Fitting a minibinder to a bacterial thioredoxin family protein

The surface this binder covers is a short stretch of helix and the loop that follows it, rich in methionine and bordered by glutamates. It belongs to a bacterial thioredoxin family protein, and the binder, an 82-residue miniprotein, meets it with its first and third helices. Every structure and effect described here comes from computation, with no binding measurement behind it.

Target sequence: MKISIYGGGCKNCQTLYENTQRAVSELGIDCEIEKITDMEKIMEAGVMLTPAFAIDGEIKFSQKVPGADELKKIISQAS

Starting binder: SLRRLKRLFVRVMRKLQEVLDGNDDALDDLISVTRELKKYFDEVVKKGEYKNDPEFIKLREFYIKLIKIAEEVIEEKIKANN

Predicted structure:
Amino acid sequence: MKISIYGGGCKNCQTLYENTQRAVSELGIDCEIEKITDMEKIMEAGVMLTPAFAIDGEIKFSQKVPGADELKKIISQAS
Amino acid sequence: SLRRLKRLFVRVMRKLQEVLDGNDDALDDLISVTRELKKYFDEVVKKGEYKNDPEFIKLREFYIKLIKIAEEVIEEKIKANN
């Protein structure tokens, strides 16, 4: 499982990254989390607005900063 | 090269995000850079240099969506200021 967080250095983007790290740690799963800050790569991924959150290349949401508890639900539902 | 086009996309995306985050000071910049992108994109299309380039085909798809969002946000913000 690979989580991608798209964001060009905004505060909300950093908060989403930190919440995701906490959620993965609390789930106790082996999950790669990557932070994508290059705006050209963000554009090439089809992401227009940041932050955006993807699991295995599928965008789950954008412009939201869910807390760790909500992220655990989203991550668990992605199988 | 498509570098200038991509730089204009990034500039629009940044200003669009600033306006959506509530930075109304960015609205004039968003209007200006969106107009610049549209002008340059039209020039690139007219030249036809990249018409069969797979990267350009993807950028054109992105352009259509990005411009639609940017113009809707601009229109909404202008109405809200009245």

The target's helix presents M39, E40, I42, M43 and E44, and its loop runs from G46 to T50. All mutations are in the binder. Each mutant is built on and compared with the baseline, the best design so far.

What does R14E/L59T/I69L do to the starting design? R14 lies against target M39, L59 against M43 and I69 against M48. Predicted binding is far weaker, and the binder finds no dependable placement. A new acid near an acidic helix could be responsible, as could the shorter, more polar side chain at 59.

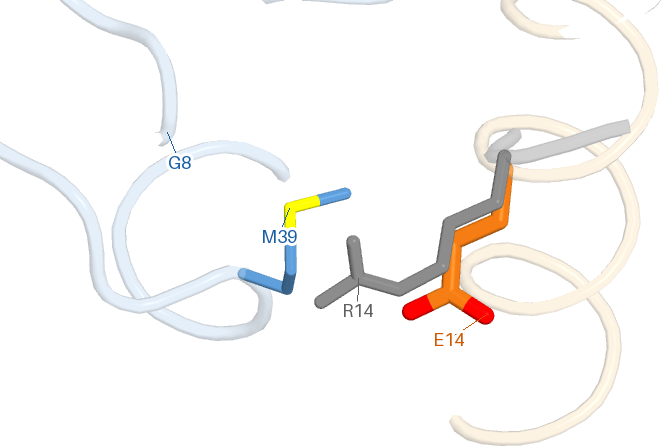
R14E near target G8 and M39, with the old side chain gray, the new one orange and target residues blue. Each close-up shows one of several predicted models, with close polar atoms joined by dashes; the text follows the consensus of the predictions, so the two can differ.

How does M13Y/L16F/L59M fare? M13 reaches target M39, M43 and M48, while L16 touches L49 and L59 touches M43. Predicted affinity falls sharply, leaving no reliable model of the complex. Rigid rings on neighboring helical turns may be too bulky here.

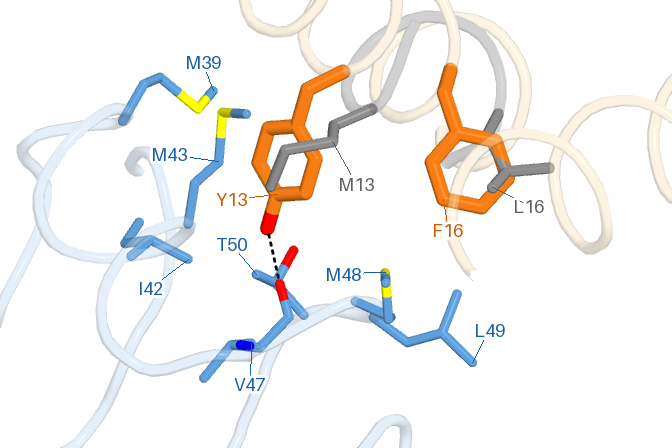
M13Y and L16F beside target M39, M43, M48 and L49.

What about V10Y/Q17L/I69Y? V10 meets target M39, I69 meets M48, and Q17 hydrogen-bonds to the backbone of T50. This mutant is predicted to diminish binding greatly, and its position is uncertain. Leucine's side chain cannot make that hydrogen bond, and the tyrosines may also crowd the methionines.

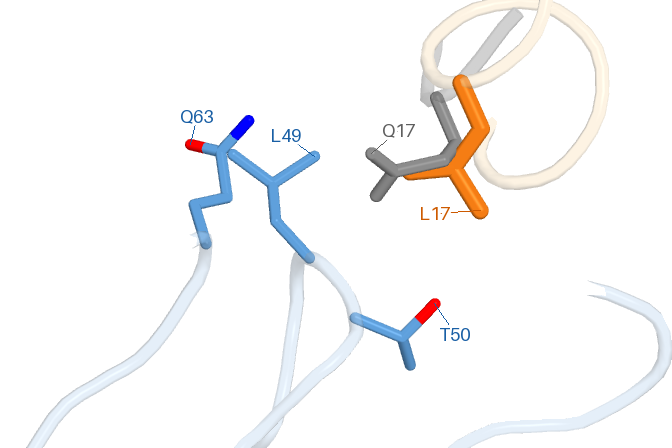
Q17L with target L49, T50 and Q63.

Where does V10I/K65G/I69L lead? V10 rests on target M39, and both K65 and I69 rest on M48. Predicted binding is stronger, and this becomes the baseline. I10 keeps M39, G65 only grazes M48, and L69 touches L49 as well as M48. Modest reshaping of the hydrophobic side chains may improve the fit, though no single mutation can be credited. I69L also appeared in the first mutant, so its effect must be read alongside its partners.

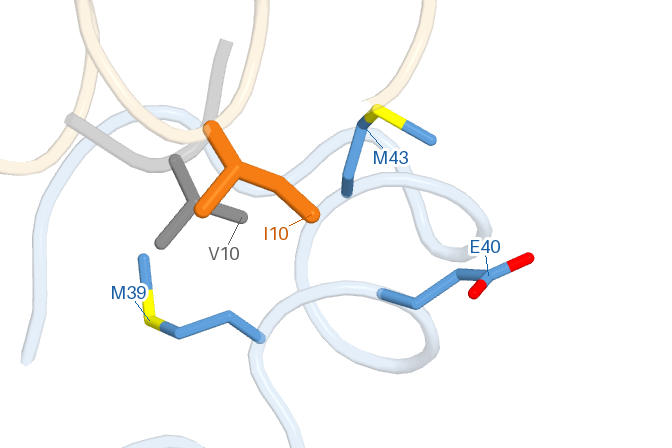
V10I with target M39, E40 and M43.

What follows from M13V/F62L? M13 now contacts target M39 and M43, and F62 spans M43, G46, V47 and M48. Predicted affinity falls steeply, with no trustworthy arrangement of the chains. Both replacements are hydrophobic but smaller, and may leave gaps in the middle of the interface.

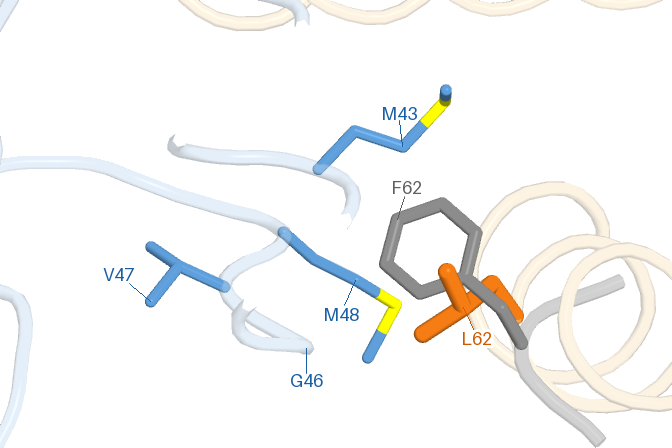
F62L with target M43, G46, V47 and M48.

How does the interface respond to I10T/L66W/L69F? I10 sits on target M39, L66 on M48, and L69 on M48 and L49. Predicted binding is much weaker, and the docking is unresolved. Threonine brings a hydroxyl to a greasy contact, while the aromatic rings may compete for space around M48.

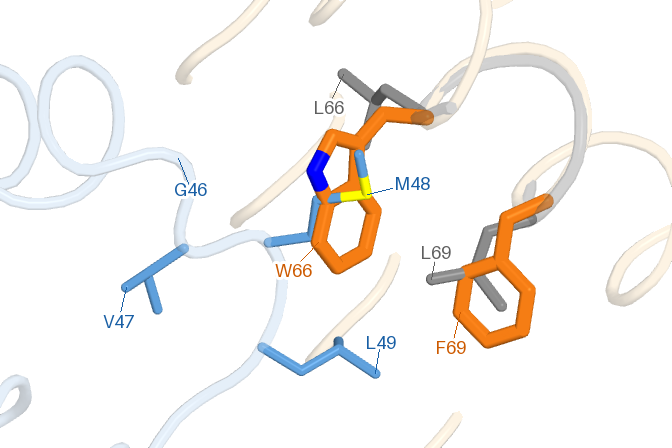
L66W and L69F, laid onto the earlier design's pose, near target M48 and L49.

And F9L/L66D/L69M? F9 leans on target M43, while L66 and L69 share M48, with L69 extending to L49. The combination is predicted to diminish binding severely and yields no convincing complex. Aspartate is a natural suspect, since burying a charge against methionine costs it its surrounding water.

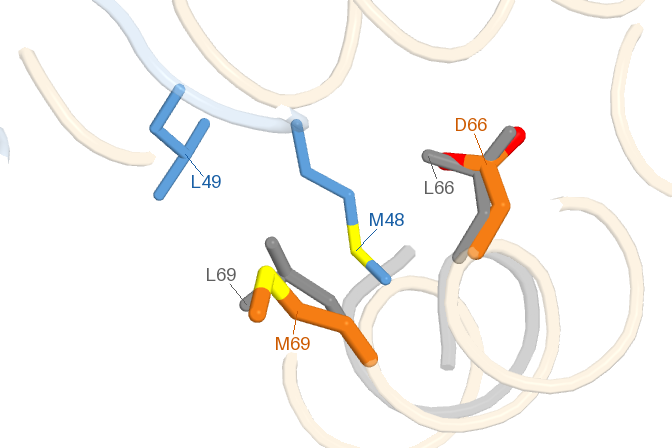
L69M and L66D beside target M48 and L49.

What is the effect of K6H/R14I/F62Y? K6 forms a salt bridge with target E40 and touches M43, R14 touches M39, and F62 covers M43 and the start of the loop. Predicted affinity falls a long way, and the binding geometry is in doubt. Mostly neutral histidine would replace the salt bridge poorly, and tyrosine's hydroxyl may lack room or a partner.

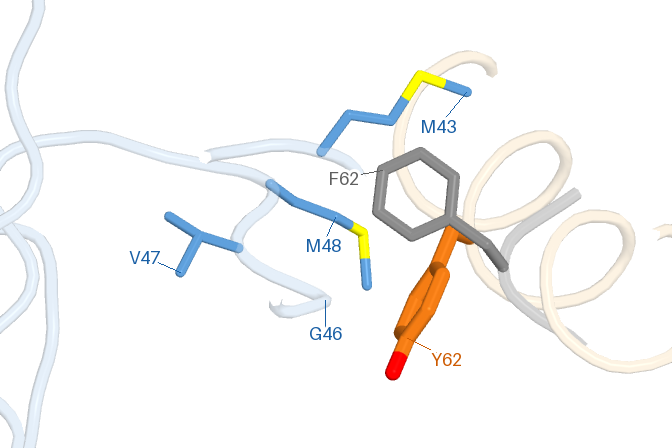
F62Y with target M43, G46, V47 and M48.

What happens with K6F/M13A? K6 pairs with target E40 and borders M43, and M13 lies across M39 and M43. Predicted binding is far weaker, with no settled orientation. The mutant gives up both a positive charge and most of a central side chain, and either loss could matter.

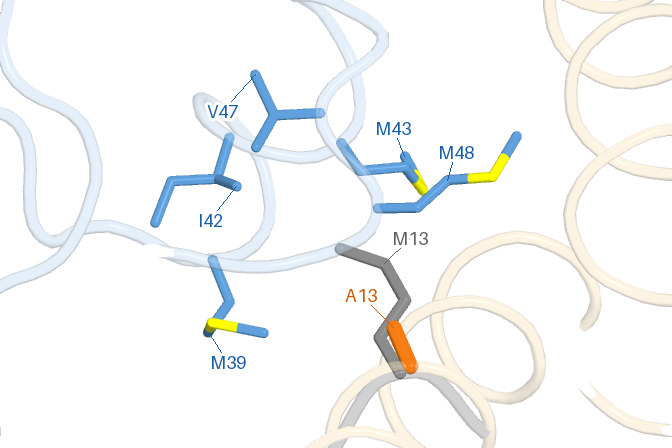
M13A, laid onto the earlier design's pose, near target M39, I42, M43 and M48.

Consider I10K/L16W: which way does it go? I10 contacts target M39 and L16 contacts L49. Predicted affinity falls heavily, and the binder cannot be placed with confidence. Although target E40 is nearby, lysine may cover M39 poorly, and tryptophan may overfill the space by L49.

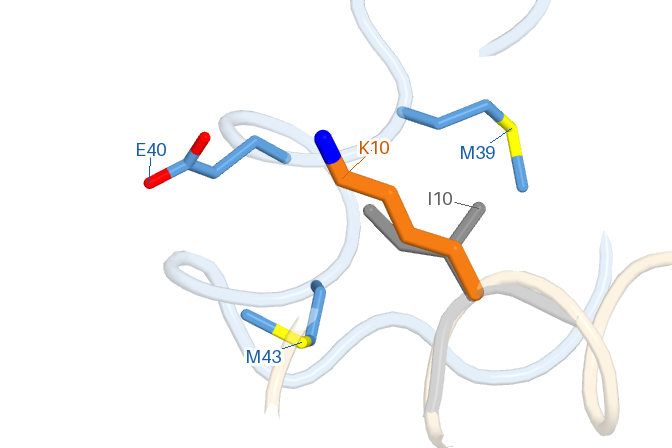
I10K, laid onto the earlier design's pose, near target M39, E40 and M43.

What comes of F9K/R14E? F9 adjoins target M43 and R14 adjoins M39. The pair is predicted to diminish binding drastically, again without a credible complex. Both put a charge next to methionine, but arginine was already charged, so the loss of F9's hydrophobic surface or the reversed sign at 14 is a likelier cause.

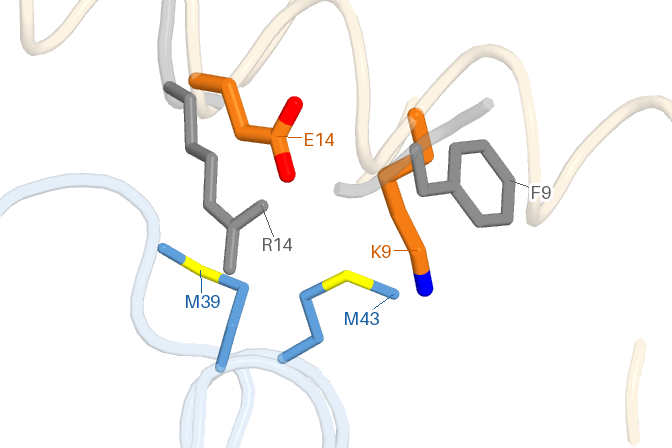
F9K and R14E with target M39 and M43.

How about K6R/M13L/L66E? K6 engages target E40 and M43, M13 touches M39 and M43, and L66 touches M48. Predicted binding is much weaker, and the modelled placement is unreliable. The first two mutations look conservative, which points toward the acid at 66 without proving it responsible.

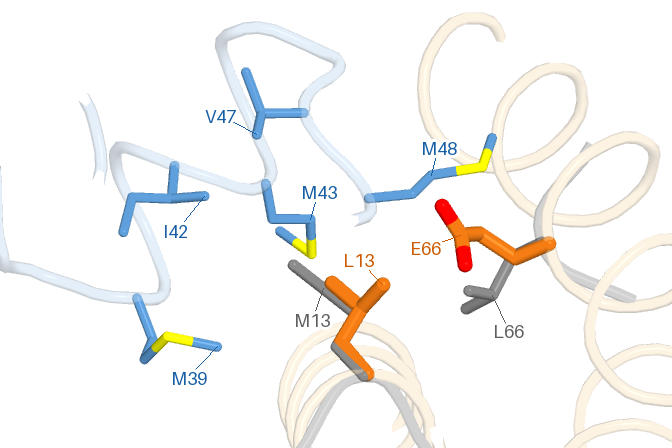
M13L and L66E, laid onto the earlier design's pose, near target M39, M43 and M48.

What does F9I/R14I bring? Once more, F9 starts against target M43 and R14 against M39. Predicted affinity rises, and both mutations join the baseline. I9 retains M43, whereas I14 scarcely reaches M39. The contacts do not explain the gain, but they suggest that neither a ring at 9 nor a positive charge at 14 is required.

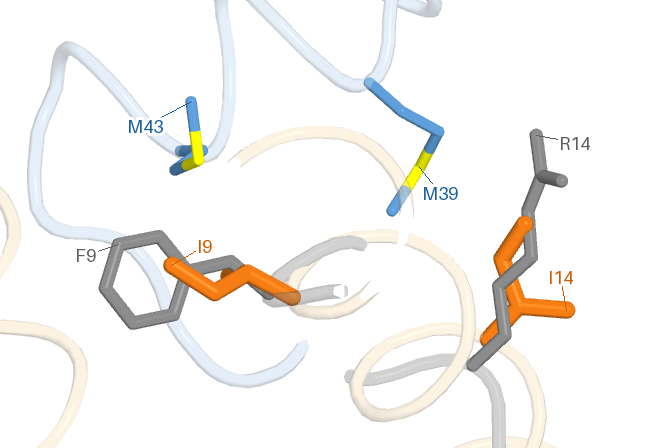
F9I and R14I with target M39 and M43.

How does L20V/K58R compare? L20 touches target L49, and K58 has no lasting contact with the target. The mutant is predicted to boost binding and becomes the baseline. V20 still meets L49, R58 remains out of contact, and binder L69 picks up contact with target M48 again. A smaller residue at 20 may let the helices settle closer, though the two mutations are not tested apart.

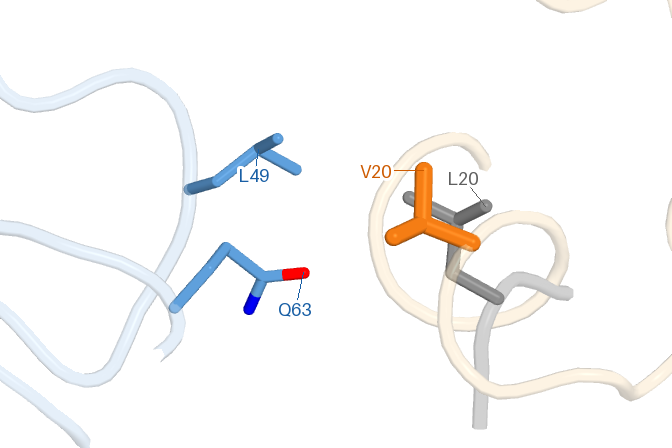
L20V with target L49 and Q63.

What do we get from I10L/M13L? In this baseline, I10 touches target M39 and E40, and M13 touches M39, I42 and M43. Predicted binding is weaker. L10 exchanges E40 for M43, while L13 keeps M43 and gains M48 but loses M39 and I42. Branched leucine may lack methionine's reach toward the target helix.

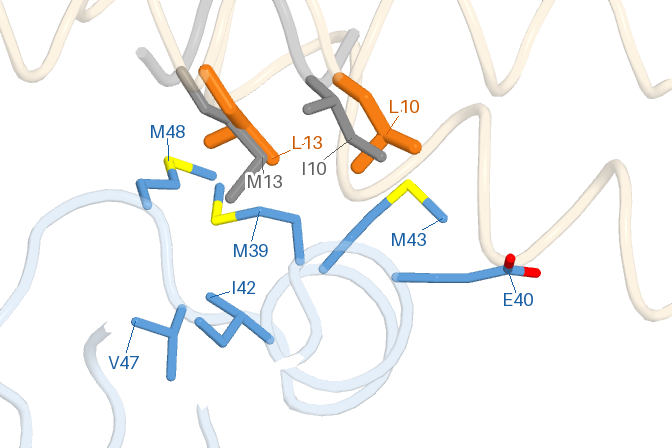
M13L and I10L among target M39, E40, I42, M43 and M48.

What is the outcome of M13G/L66S? M13 nestles among target M39, I42 and M43, and L66 lies on M48. Predicted affinity falls sharply. G13 makes no stable contact, S66 only brushes M48, and binder L69 loses M48 too. Stripping away these side chains probably hollows out the hydrophobic interface, and glycine may also loosen the helix.

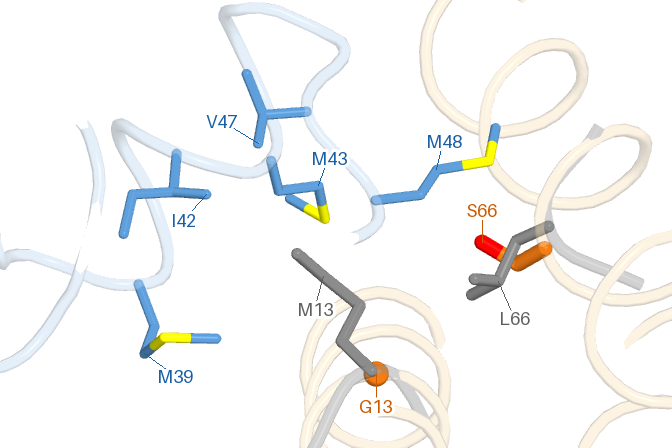
M13G and L66S with target M39, I42, M43 and M48.

And with L16M/I64R? L16 rests against target L49, and I64 has no steady partner on the target. Predicted binding is essentially unchanged, so the baseline stays. M16 touches M48 as well as L49, and R64 stays clear of the target. An added contact does not necessarily bring a predicted gain.

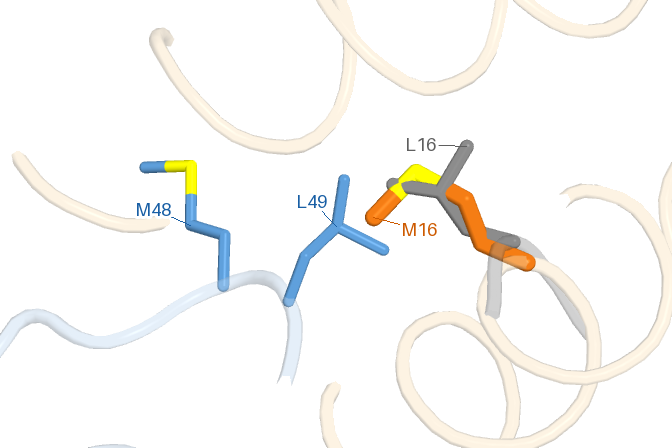
L16M with target M48 and L49.

What does K6R/L16M/L59S do? K6 bridges to target E40 and touches M43, L16 meets L49, and L59 meets M43. It is predicted to diminish binding. R6 keeps M43 but loses the salt bridge, M16 again adds M48, and S59 loses steady contact. Since L16M appeared harmless in the previous mutant, the losses at 6 and 59 are the likelier causes.

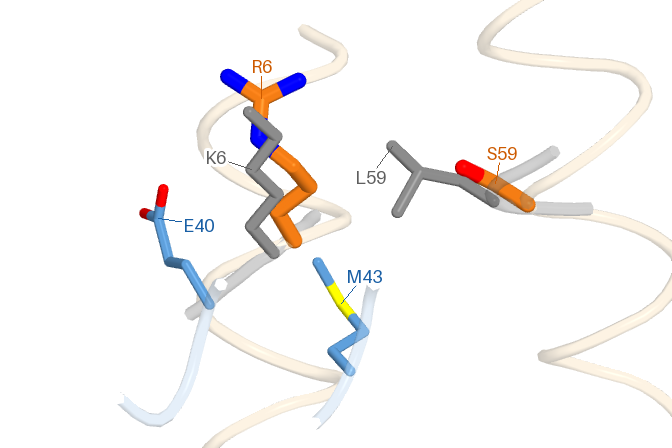
K6R and L59S with target E40 and M43.

The best design therefore carries V10I/K65G/I69L, F9I/R14I and L20V/K58R. Its predicted binding is far stronger than the starting design's, and its interface is modelled with confidence.

Final binder: SLRRLKRLIIRVMIKLQEVVDGNDDALDDLISVTRELKKYFDEVVKKGEYKNDPEFIRLREFYIGLIKLAEEVIEEKIKANN

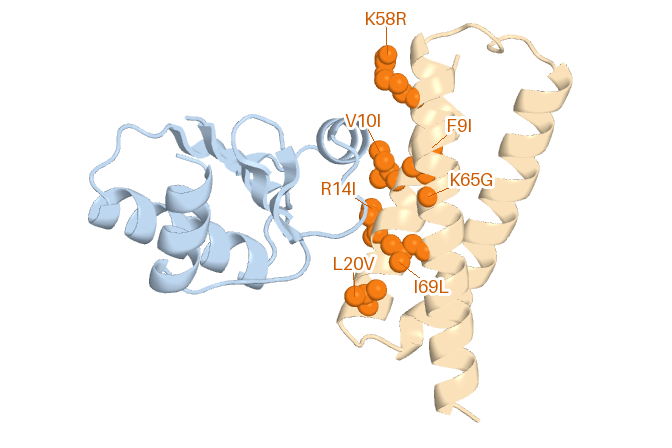
The final complex, target pale blue and binder pale orange, with side chains that differ from the start as orange spheres.

What does this target want? The predictions favor a closely fitted hydrophobic face. On the binder, I9, I10, M13 and L59 cover the target helix around M39 and M43, and F62 spans from M43 into the loop. L66 and L69 hold target M48, while L16, V20 and L69 meet L49. Medium-sized aliphatic side chains suit most of these positions, with methionine favored at 13 and phenylalanine at 62, where every mutant carrying a replacement loses predicted affinity.

Polar contacts complete the modelled interface: binder K6 pairs with target E40, and binder Q17 hydrogen-bonds to target T50. Binder E55 remains close to the like-charged target E40 and E44, but no mutant tests it. The predictions argue against new bulky rings, charges within the hydrophobic face, an acid at 14, and very small residues at 13, 59 or 66. Because the mutations always come in groups, these preferences are inferred from patterns across mutants.